Designing a minibinder against a halobacterial MarR regulator

An isoleucine near the end of a target helix stands out in this site, ringed by binder side chains. The target is a MarR-family DNA-binding transcriptional regulator from Halobacteria, or possibly one domain of it.

Target sequence: MEFDKLVHQPTRLRIFAHLYANGETGFTELTSTLEVTEGNLASHIDRMKDADCVAVDKAFVDGTPRTTYRLTEHGEELFEDHIETLESLIDGLDTGASSESDLEPAHDPESGQSRDTDSDLGMGPDPSA

Starting binder sequence: MSEEEREIYAEMAERLLEYNKRLAENDDEGAEEEIRRYLRKRLRELGASAESFITYYLAVLAGLLQ

A model of the two together, with the target as the first chain:
């Protein structure tokens, strides 16, 4: 079992995915977009902070407090590992003859296949490839 | 993507999230093989790649799709 517990929990997984795709995001934006309560979000963010996966910025904008979050480098790495693990779960070597990476040494020339890396999920080192 | 295909992808995403929840609760006995077979079966039925589904799934997680 290769999924990281911090990352695969459904709410935290969505937090990771949102921050990874959209970058620095405000607390209210997260609760609204993910449809989670403030308490639920705060609890999960605390878990991610404790693991050094998210950085928090607290500031005032026009006299109003604003809290934003972004993934740390470590947080990005853990999320990318999650995606690679998911790829292995579905397409990995389970000794099936129909694995595409197994059956076709022809170096897929197709840039169309590599679109997996640039869809809505800008993956750095092509983990979805 | 057809409406029918999207509905199947949505079901697949829901099942994968449920698997992740069970895994987080240490209630994953036998579940990995089950989810693997399910996802592969649906992709074969659709004629779709794992990458196509993963791209959809990640977009859903990120709040970029409904």
């Amino acid at each position: 079992m290769e999924f990281d517990k911090l990352v695969h929990q459904p709410t935290r997984l969505r937090i990771f995915a949102h921050l990874y795709a959209n970058g620095e995001t405000g607390f209210t934006e997260l609760t609204s977009t993910l449809e989670v309560t403030e308490g639920n979000l705060a609890s999960h963010i605390d878990r991610m902070k404790d693991a050094d996966c998210v950085a928090v910025d607290k500031a005032f904008v026009d006299g109003t407090p604003r809290t934003t979050y972004r993934l740390t480098e470590h947080g990005e790495e853990l999320f990318e590992d999650h995606i690679e693990t998911l790829e292995s779960l579905i397409d990995g070597l389970d000794t099936g003859a129909s694995s595409e990476s197994d059956l076709e040494p022809a170096h897929d020339p197709e840039s169309g296949q590599s679109r997996d890396t640039d869809s809505d999920l800008g993956m750095g080192p092509d983990p979805s490839a | 993507m057809s409406e029918e295909e999207r509905e199947i992808y949505a079901e697949m995403a829901e099942r994968l999230l449920e698997y992740n929840k069970r895994l987080a609760e240490n209630d994953d006995e036998g579940a990995e093989e089950e989810i693997r077979r399910y996802l592969r079966k649906r992709l074969r039925e659709l004629g779709a790649s794992a990458e196509s589904f993963i791209t959809y799934y990640l977009a859903v997680l990120a709040g970029l799709l409904q």

The binder has 66 residues and three helices. Its second and third helices gather around that isoleucine, target Ile90, while its first runs past target Phe3, His8 and Pro10. All structures and effects described here come from computation, with nothing measured in the laboratory. Each variant mutates the binder, beginning from the best design so far.

What happens with phenylalanine in place of Leu23, aspartate in place of Glu32 and tyrosine in place of Phe53, one in each helix?

Prediction: Predicted affinity is far lower. Phe23 still meets target Phe3 and His8, and Tyr53 still meets target Ile90, but the shorter Asp32 scarcely reaches target Met1 and Leu89. That lost reach may matter, though the mutations cannot be judged separately.

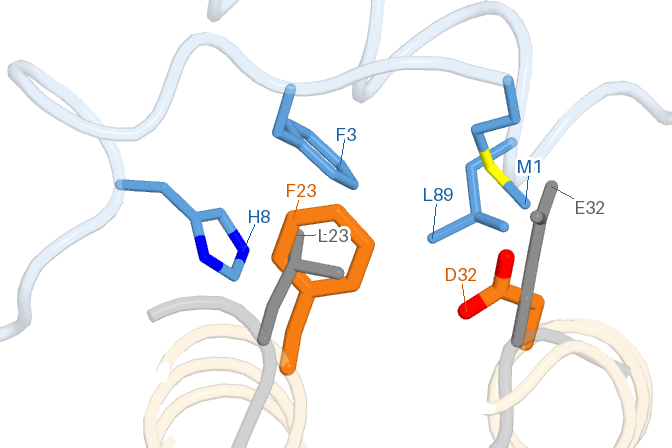
Phenylalanine in place of Leu23 and aspartate in place of Glu32, with old side chains gray, new ones orange, and target Met1, Phe3, His8 and Leu89 blue. These views use one predicted model apiece and draw its polar contacts as dashes; the description keeps to bonds found in a majority of the models.

How does the design fare with arginine in place of Glu51, in the third helix?

Prediction: Predicted affinity is essentially unchanged, and the variant is not kept. Glutamate has no lasting target contact, whereas arginine forms a salt bridge with target Glu87. The cost of drawing both charges away from water may offset their attraction.

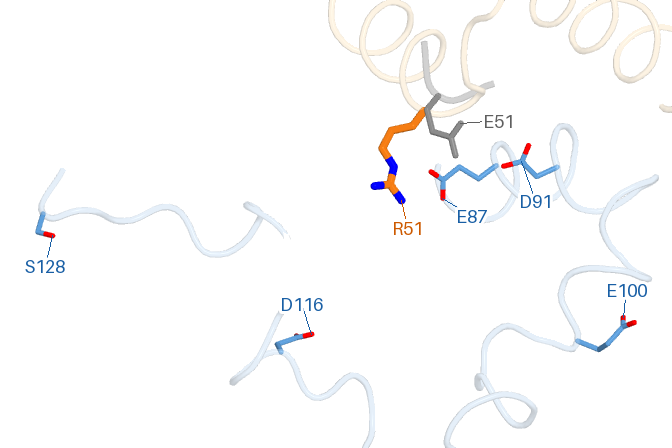
Arginine in place of Glu51, with target Glu87 and Asp91.

What follows from valine in place of Leu16, in the first helix?

Prediction: The predicted effect is negative. Both side chains touch target Leu86, but the binder shifts, perhaps to bring the shorter valine within reach. Despite new contacts elsewhere, binder Tyr19 and Leu23 leave target Phe3.

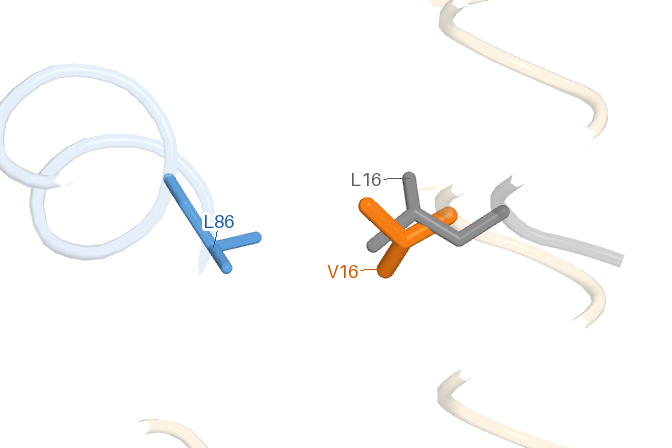
Valine in place of Leu16, with target Leu86.

What about proline in place of Leu23, isoleucine in place of Leu39 and phenylalanine in place of Leu64?

Prediction: This variant has much lower predicted affinity. Ile39 keeps the contact with target Ile90, and Phe64, in the binder's tail, rests more fully against target Ala21 and Asn22. However, Pro23 loses leucine's contacts with target Phe3 and His8, and the binder moves. Proline may distort the first helix, although its role is not isolated.

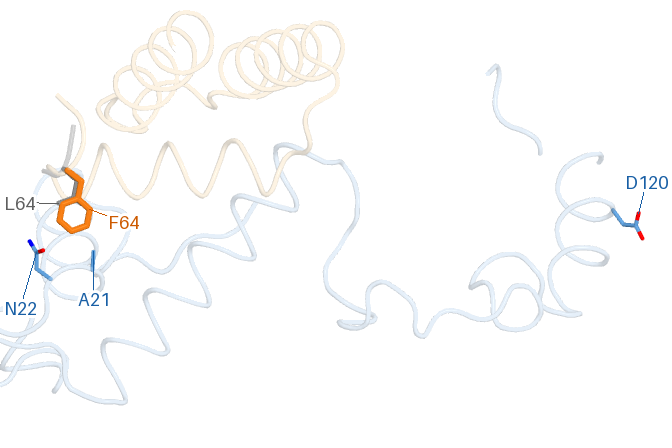
Phenylalanine in place of Leu64, with target Ala21 and Asn22.

How does a variant perform with tyrosine in place of Leu17, valine in place of Asp28 and leucine in place of Ala62?

Prediction: The predicted effect is strongly negative. Tyr17 reaches target Pro10, while Val28, in a loop, loses a faint contact with target Met1. Leu62 adds target Ala21 but lacks alanine's backbone hydrogen bond to target His18. The binder is displaced, possibly by the added bulk.

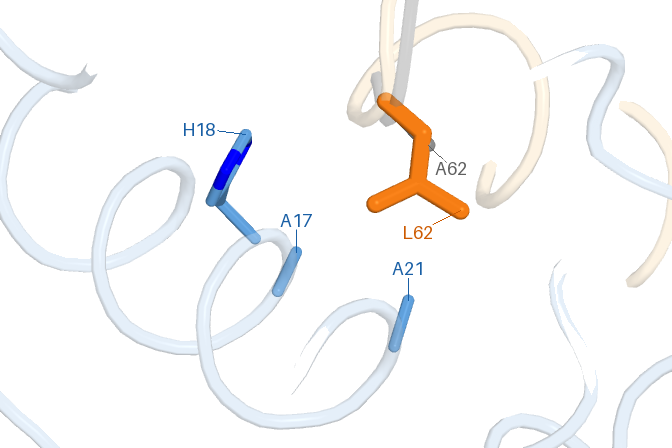
Leucine in place of Ala62, with target Ala17, His18 and Ala21 and the old binder overlaid on the new pose.

What comes of tyrosine in place of Leu16, glutamate in place of Leu43 and proline in place of Ala62?

Prediction: Together they lower predicted affinity. Tyr16 gains hydrogen bonds to the backbone of target His82 and Leu86, but Glu43 brings a charge against nonpolar target Ile90, and Pro62 lacks the bond to target His18. The binder also shifts and loses contacts with target Phe3. Any of these costs could outweigh the gains.

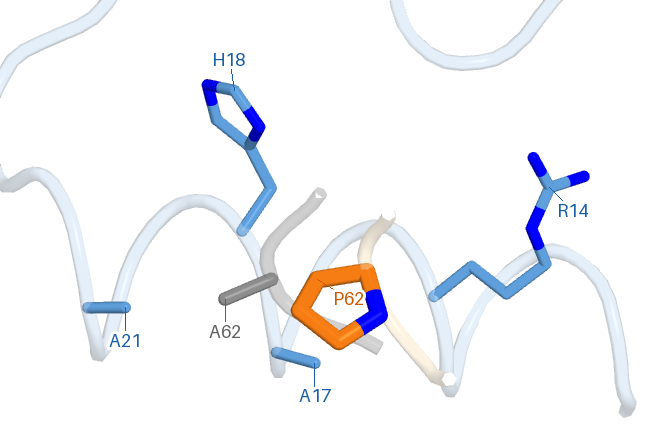
Proline in place of Ala62, with target Arg14, Ala17, His18 and Ala21.

What is the effect of phenylalanine in place of Leu61, in the third helix?

Prediction: Predicted affinity is far lower. Leucine nestles against target Leu13, Arg14 and Ala17, where a rigid ring may not fit. The variant cannot be placed reliably on the target, so its contacts are unknown.

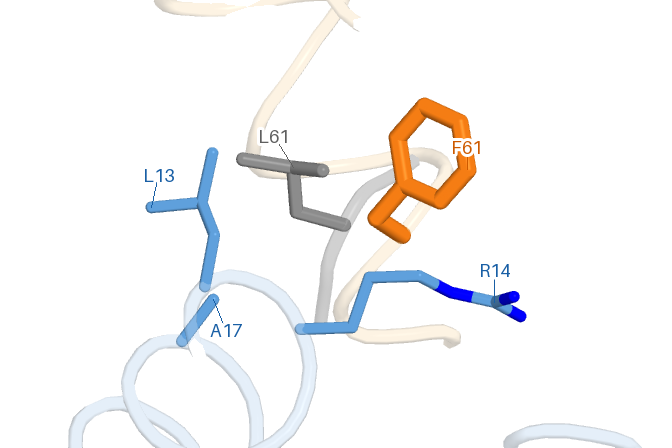
Phenylalanine in place of Leu61, overlaid on the earlier design's pose, with target Leu13, Arg14 and Ala17.

And phenylalanine in place of Ile54, earlier in that helix?

Prediction: The mutation has a negative predicted effect. Like isoleucine, the ring touches target Leu86, Glu87 and Ile90, but its size may force the shift that accompanies it. Although other contacts form, target Ile90 loses its hydrogen bond from binder Arg40 and its contact with binder Phe53.

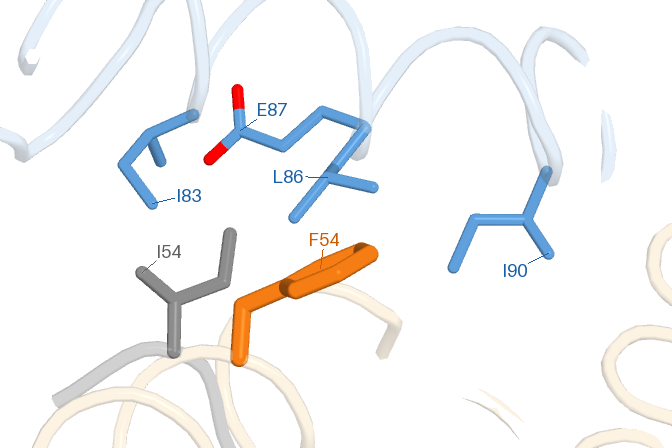
Phenylalanine in place of Ile54, with target Ile83, Leu86, Glu87 and Ile90.

What does glutamate in place of Asn26 do, in the loop after the first helix?

Prediction: It lowers predicted affinity. Asparagine only grazes target Lys5, glutamate finds no steady partner, and the binder shifts. These contacts do not explain the result.

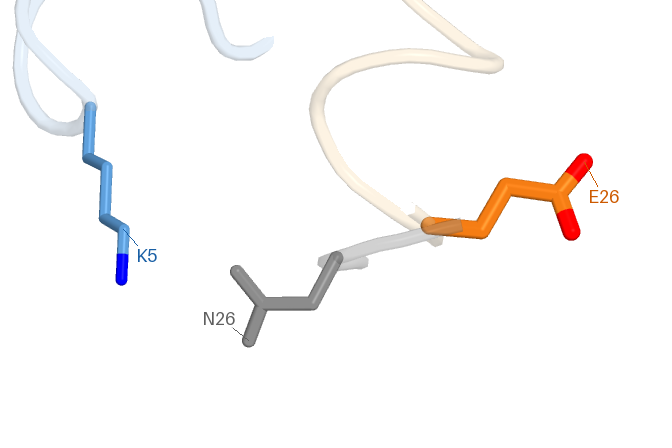
Glutamate in place of Asn26, with target Lys5.

How does the binder respond to tyrosine in place of Arg40, in the second helix?

Prediction: The predicted effect is negative. Arginine lies against target Ile90 and hydrogen-bonds to its backbone, whereas tyrosine merely brushes target Leu93 in an altered pose. A long, flexible hydrogen-bond donor probably suits the exposed carbonyls at this helix end.

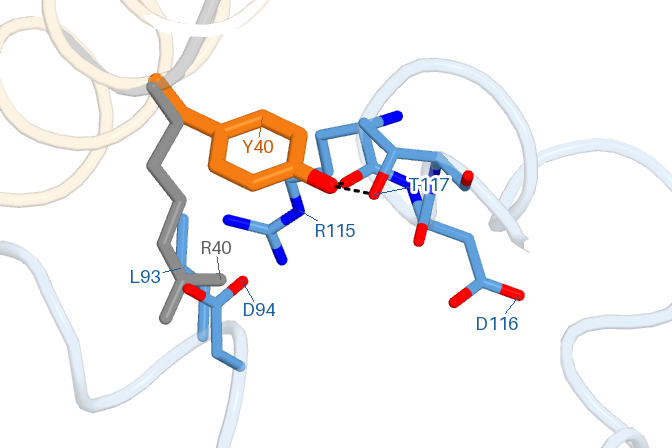
Tyrosine in place of Arg40, with target Leu93 and Asp94 and the old binder overlaid on the new pose.

What happens with tyrosine in place of Ala50, early in the third helix?

Prediction: Predicted affinity is lower. Alanine touches target Ile90, and tyrosine extends the contact to target Glu87 and Asp91. The binder moves as well, suggesting that the ring is accommodated at the expense of the overall fit.

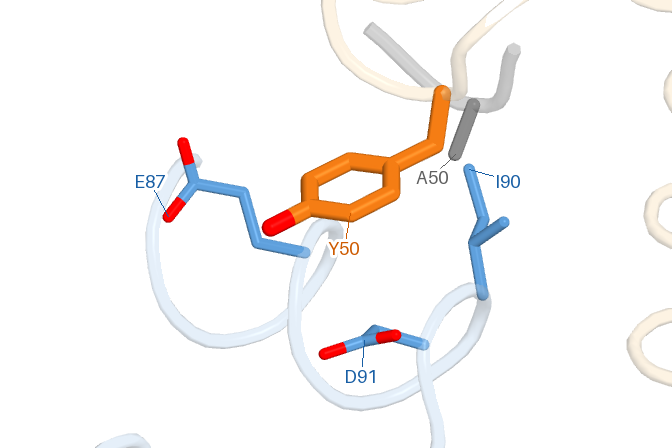
Tyrosine in place of Ala50, with target Glu87, Ile90 and Asp91.

What results from arginine in place of Glu51, leucine in place of Ile54 and glutamine in place of Ala59, all in the third helix?

Prediction: Predicted affinity is higher, and this variant replaces the starting binder as the best design so far. Arg51 forms a salt bridge with target Glu87, Leu54 retains contacts with target Leu86, Glu87 and Ile90, and position 59 still has no steady target contact. Elsewhere, binder Asn20 gains a hydrogen bond to the backbone of target His8. Since Arg51 alone makes little difference, the gain presumably involves the other mutations or the combination. All three carry forward.

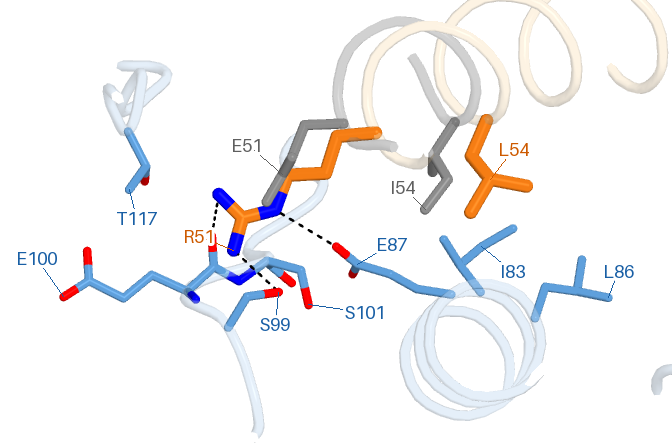
Leucine in place of Ile54 and arginine in place of Glu51, with target Ile83, Leu86 and Glu87.

On this background, what does phenylalanine in place of Arg40 do?

Prediction: Its predicted effect is negative. The ring replaces neither arginine's packing nor its hydrogen bond at target Ile90, and binder Arg36 loses its bond to the backbone of target Leu89. As with tyrosine, an aromatic side chain seems a poor match for this helix end.

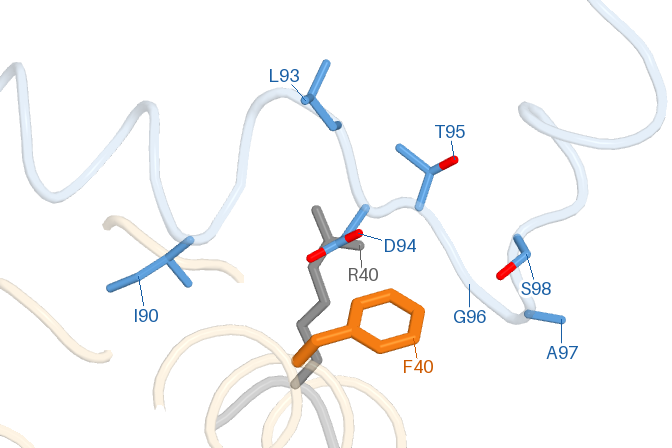
Phenylalanine in place of Arg40, with target Ile90, Leu93 and Asp94.

What about tyrosine in place of Arg51?

Prediction: Much lower predicted affinity results. The salt bridge and packing with target Glu87 disappear, and tyrosine makes no lasting contact. Because adding that bridge to the starting binder changes little, its loss may explain only part of so large a drop.

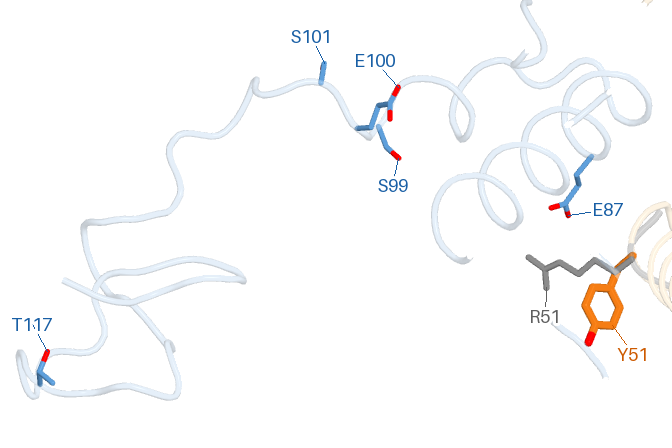
Tyrosine in place of Arg51, with target Glu87, Ser99 and Glu100.

How does the design fare with asparagine in place of Leu64, in the tail?

Prediction: The predicted effect is positive, so Asn64 joins the best design so far. Leucine hardly reaches target Asn22, whereas asparagine hydrogen-bonds to it, plausibly a better match for this polar edge. Binder Leu58 also gains contacts with target Tyr20 and Ala21, as does binder Leu54 with target Ile83.

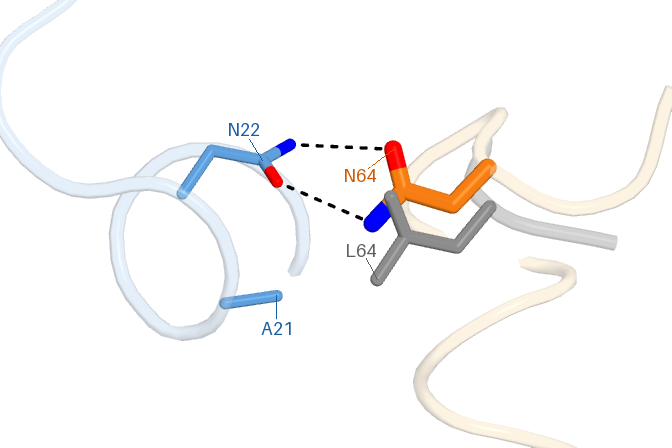
Asparagine in place of Leu64, with target Ala21 and Asn22.

What follows from glutamate in place of Asn20, in the first helix?

Prediction: Predicted affinity is far lower. Asparagine bonds to the backbone of target His8, while glutamate bonds to target His82 instead. The binder shifts, making new contacts but giving up ones with target Met1, Pro10 and Ile90. Being longer and unable to donate a hydrogen bond, the charged side chain may pull the helix out of position.

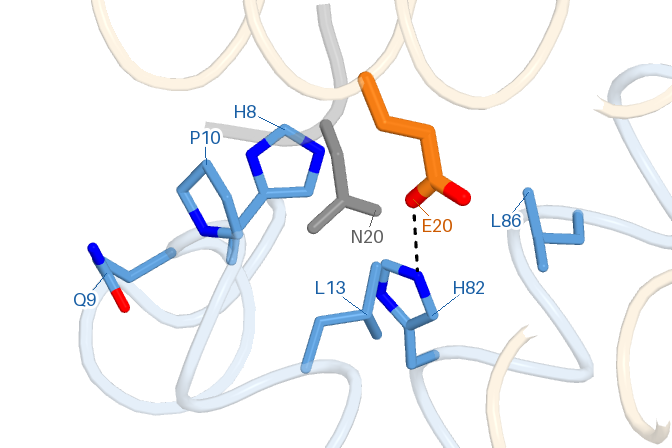
Glutamate in place of Asn20, with target His8, Pro10 and His82.

What comes of phenylalanine in place of Tyr19, leucine in place of Phe53 and aspartate in place of Leu61?

Prediction: The combination has a strongly negative predicted effect. Beforehand, Tyr19 rests on target Phe3 and Leu89, Phe53 skims target Ile90, and Leu61 sits against target Leu13 and Ala17. No dependable arrangement emerges for the variant. Putting aspartate's charge on a nonpolar patch is a likely cost, though the other mutations may contribute.

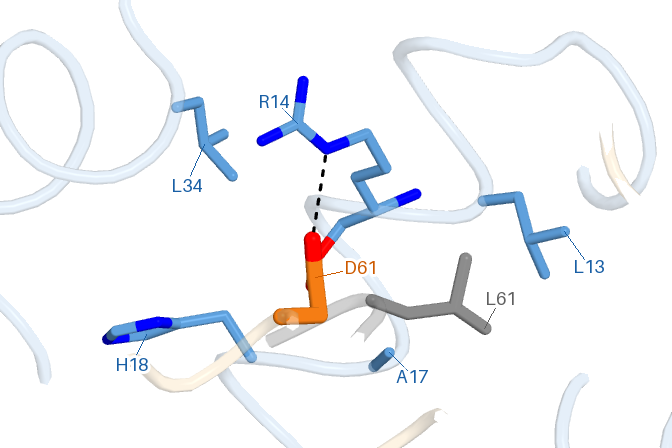
Aspartate in place of Leu61, with target Leu13, Arg14 and Ala17.

The best design overall carries arginine in place of Glu51, leucine in place of Ile54, glutamine in place of Ala59 and asparagine in place of Leu64. Its predicted affinity is far higher than the starting binder's, and its interface is modelled with confidence.

Final binder sequence: MSEEEREIYAEMAERLLEYNKRLAENDDEGAEEEIRRYLRKRLRELGASARSFLTYYLQVLAGNLQ

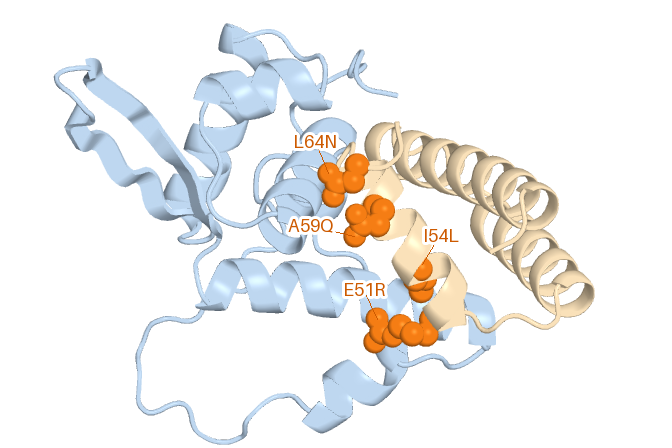
The final complex, with the target pale blue, the binder pale orange and the side chains that differ from the start as orange spheres.

The predictions favor a binder that covers the target's nonpolar surfaces with closely fitting side chains. Binder Leu16, Ile35, Leu39, Ala50, Leu54 and Tyr57 cover the patch formed by target Leu86, Leu89 and Ile90. Binder Leu58, Leu61 and Ala62 surround target Ala17, while binder Tyr19 and Leu23 hold target Phe3. Leucine appears well sized at binder positions 16, 54 and 61, and alanine at 50.

Around that core, they favor well-placed polar groups: binder Asn20 for the backbone of target His8, binder Arg36 and Arg40 for the backbone of target Leu89 and Ile90, and binder Asn64 for target Asn22. Binder Arg51, opposite target Glu87, is favored alongside its companion mutations.

They argue against aromatic rings at binder positions 40, 50, 51, 54 and 61, valine at 16, and glutamate at 20 or 26. Prolines in the helices and charges on nonpolar patches also look unfavorable, though that evidence comes only from combined mutations. Extra contacts that come with a displaced binder bring no predicted gain in these variants.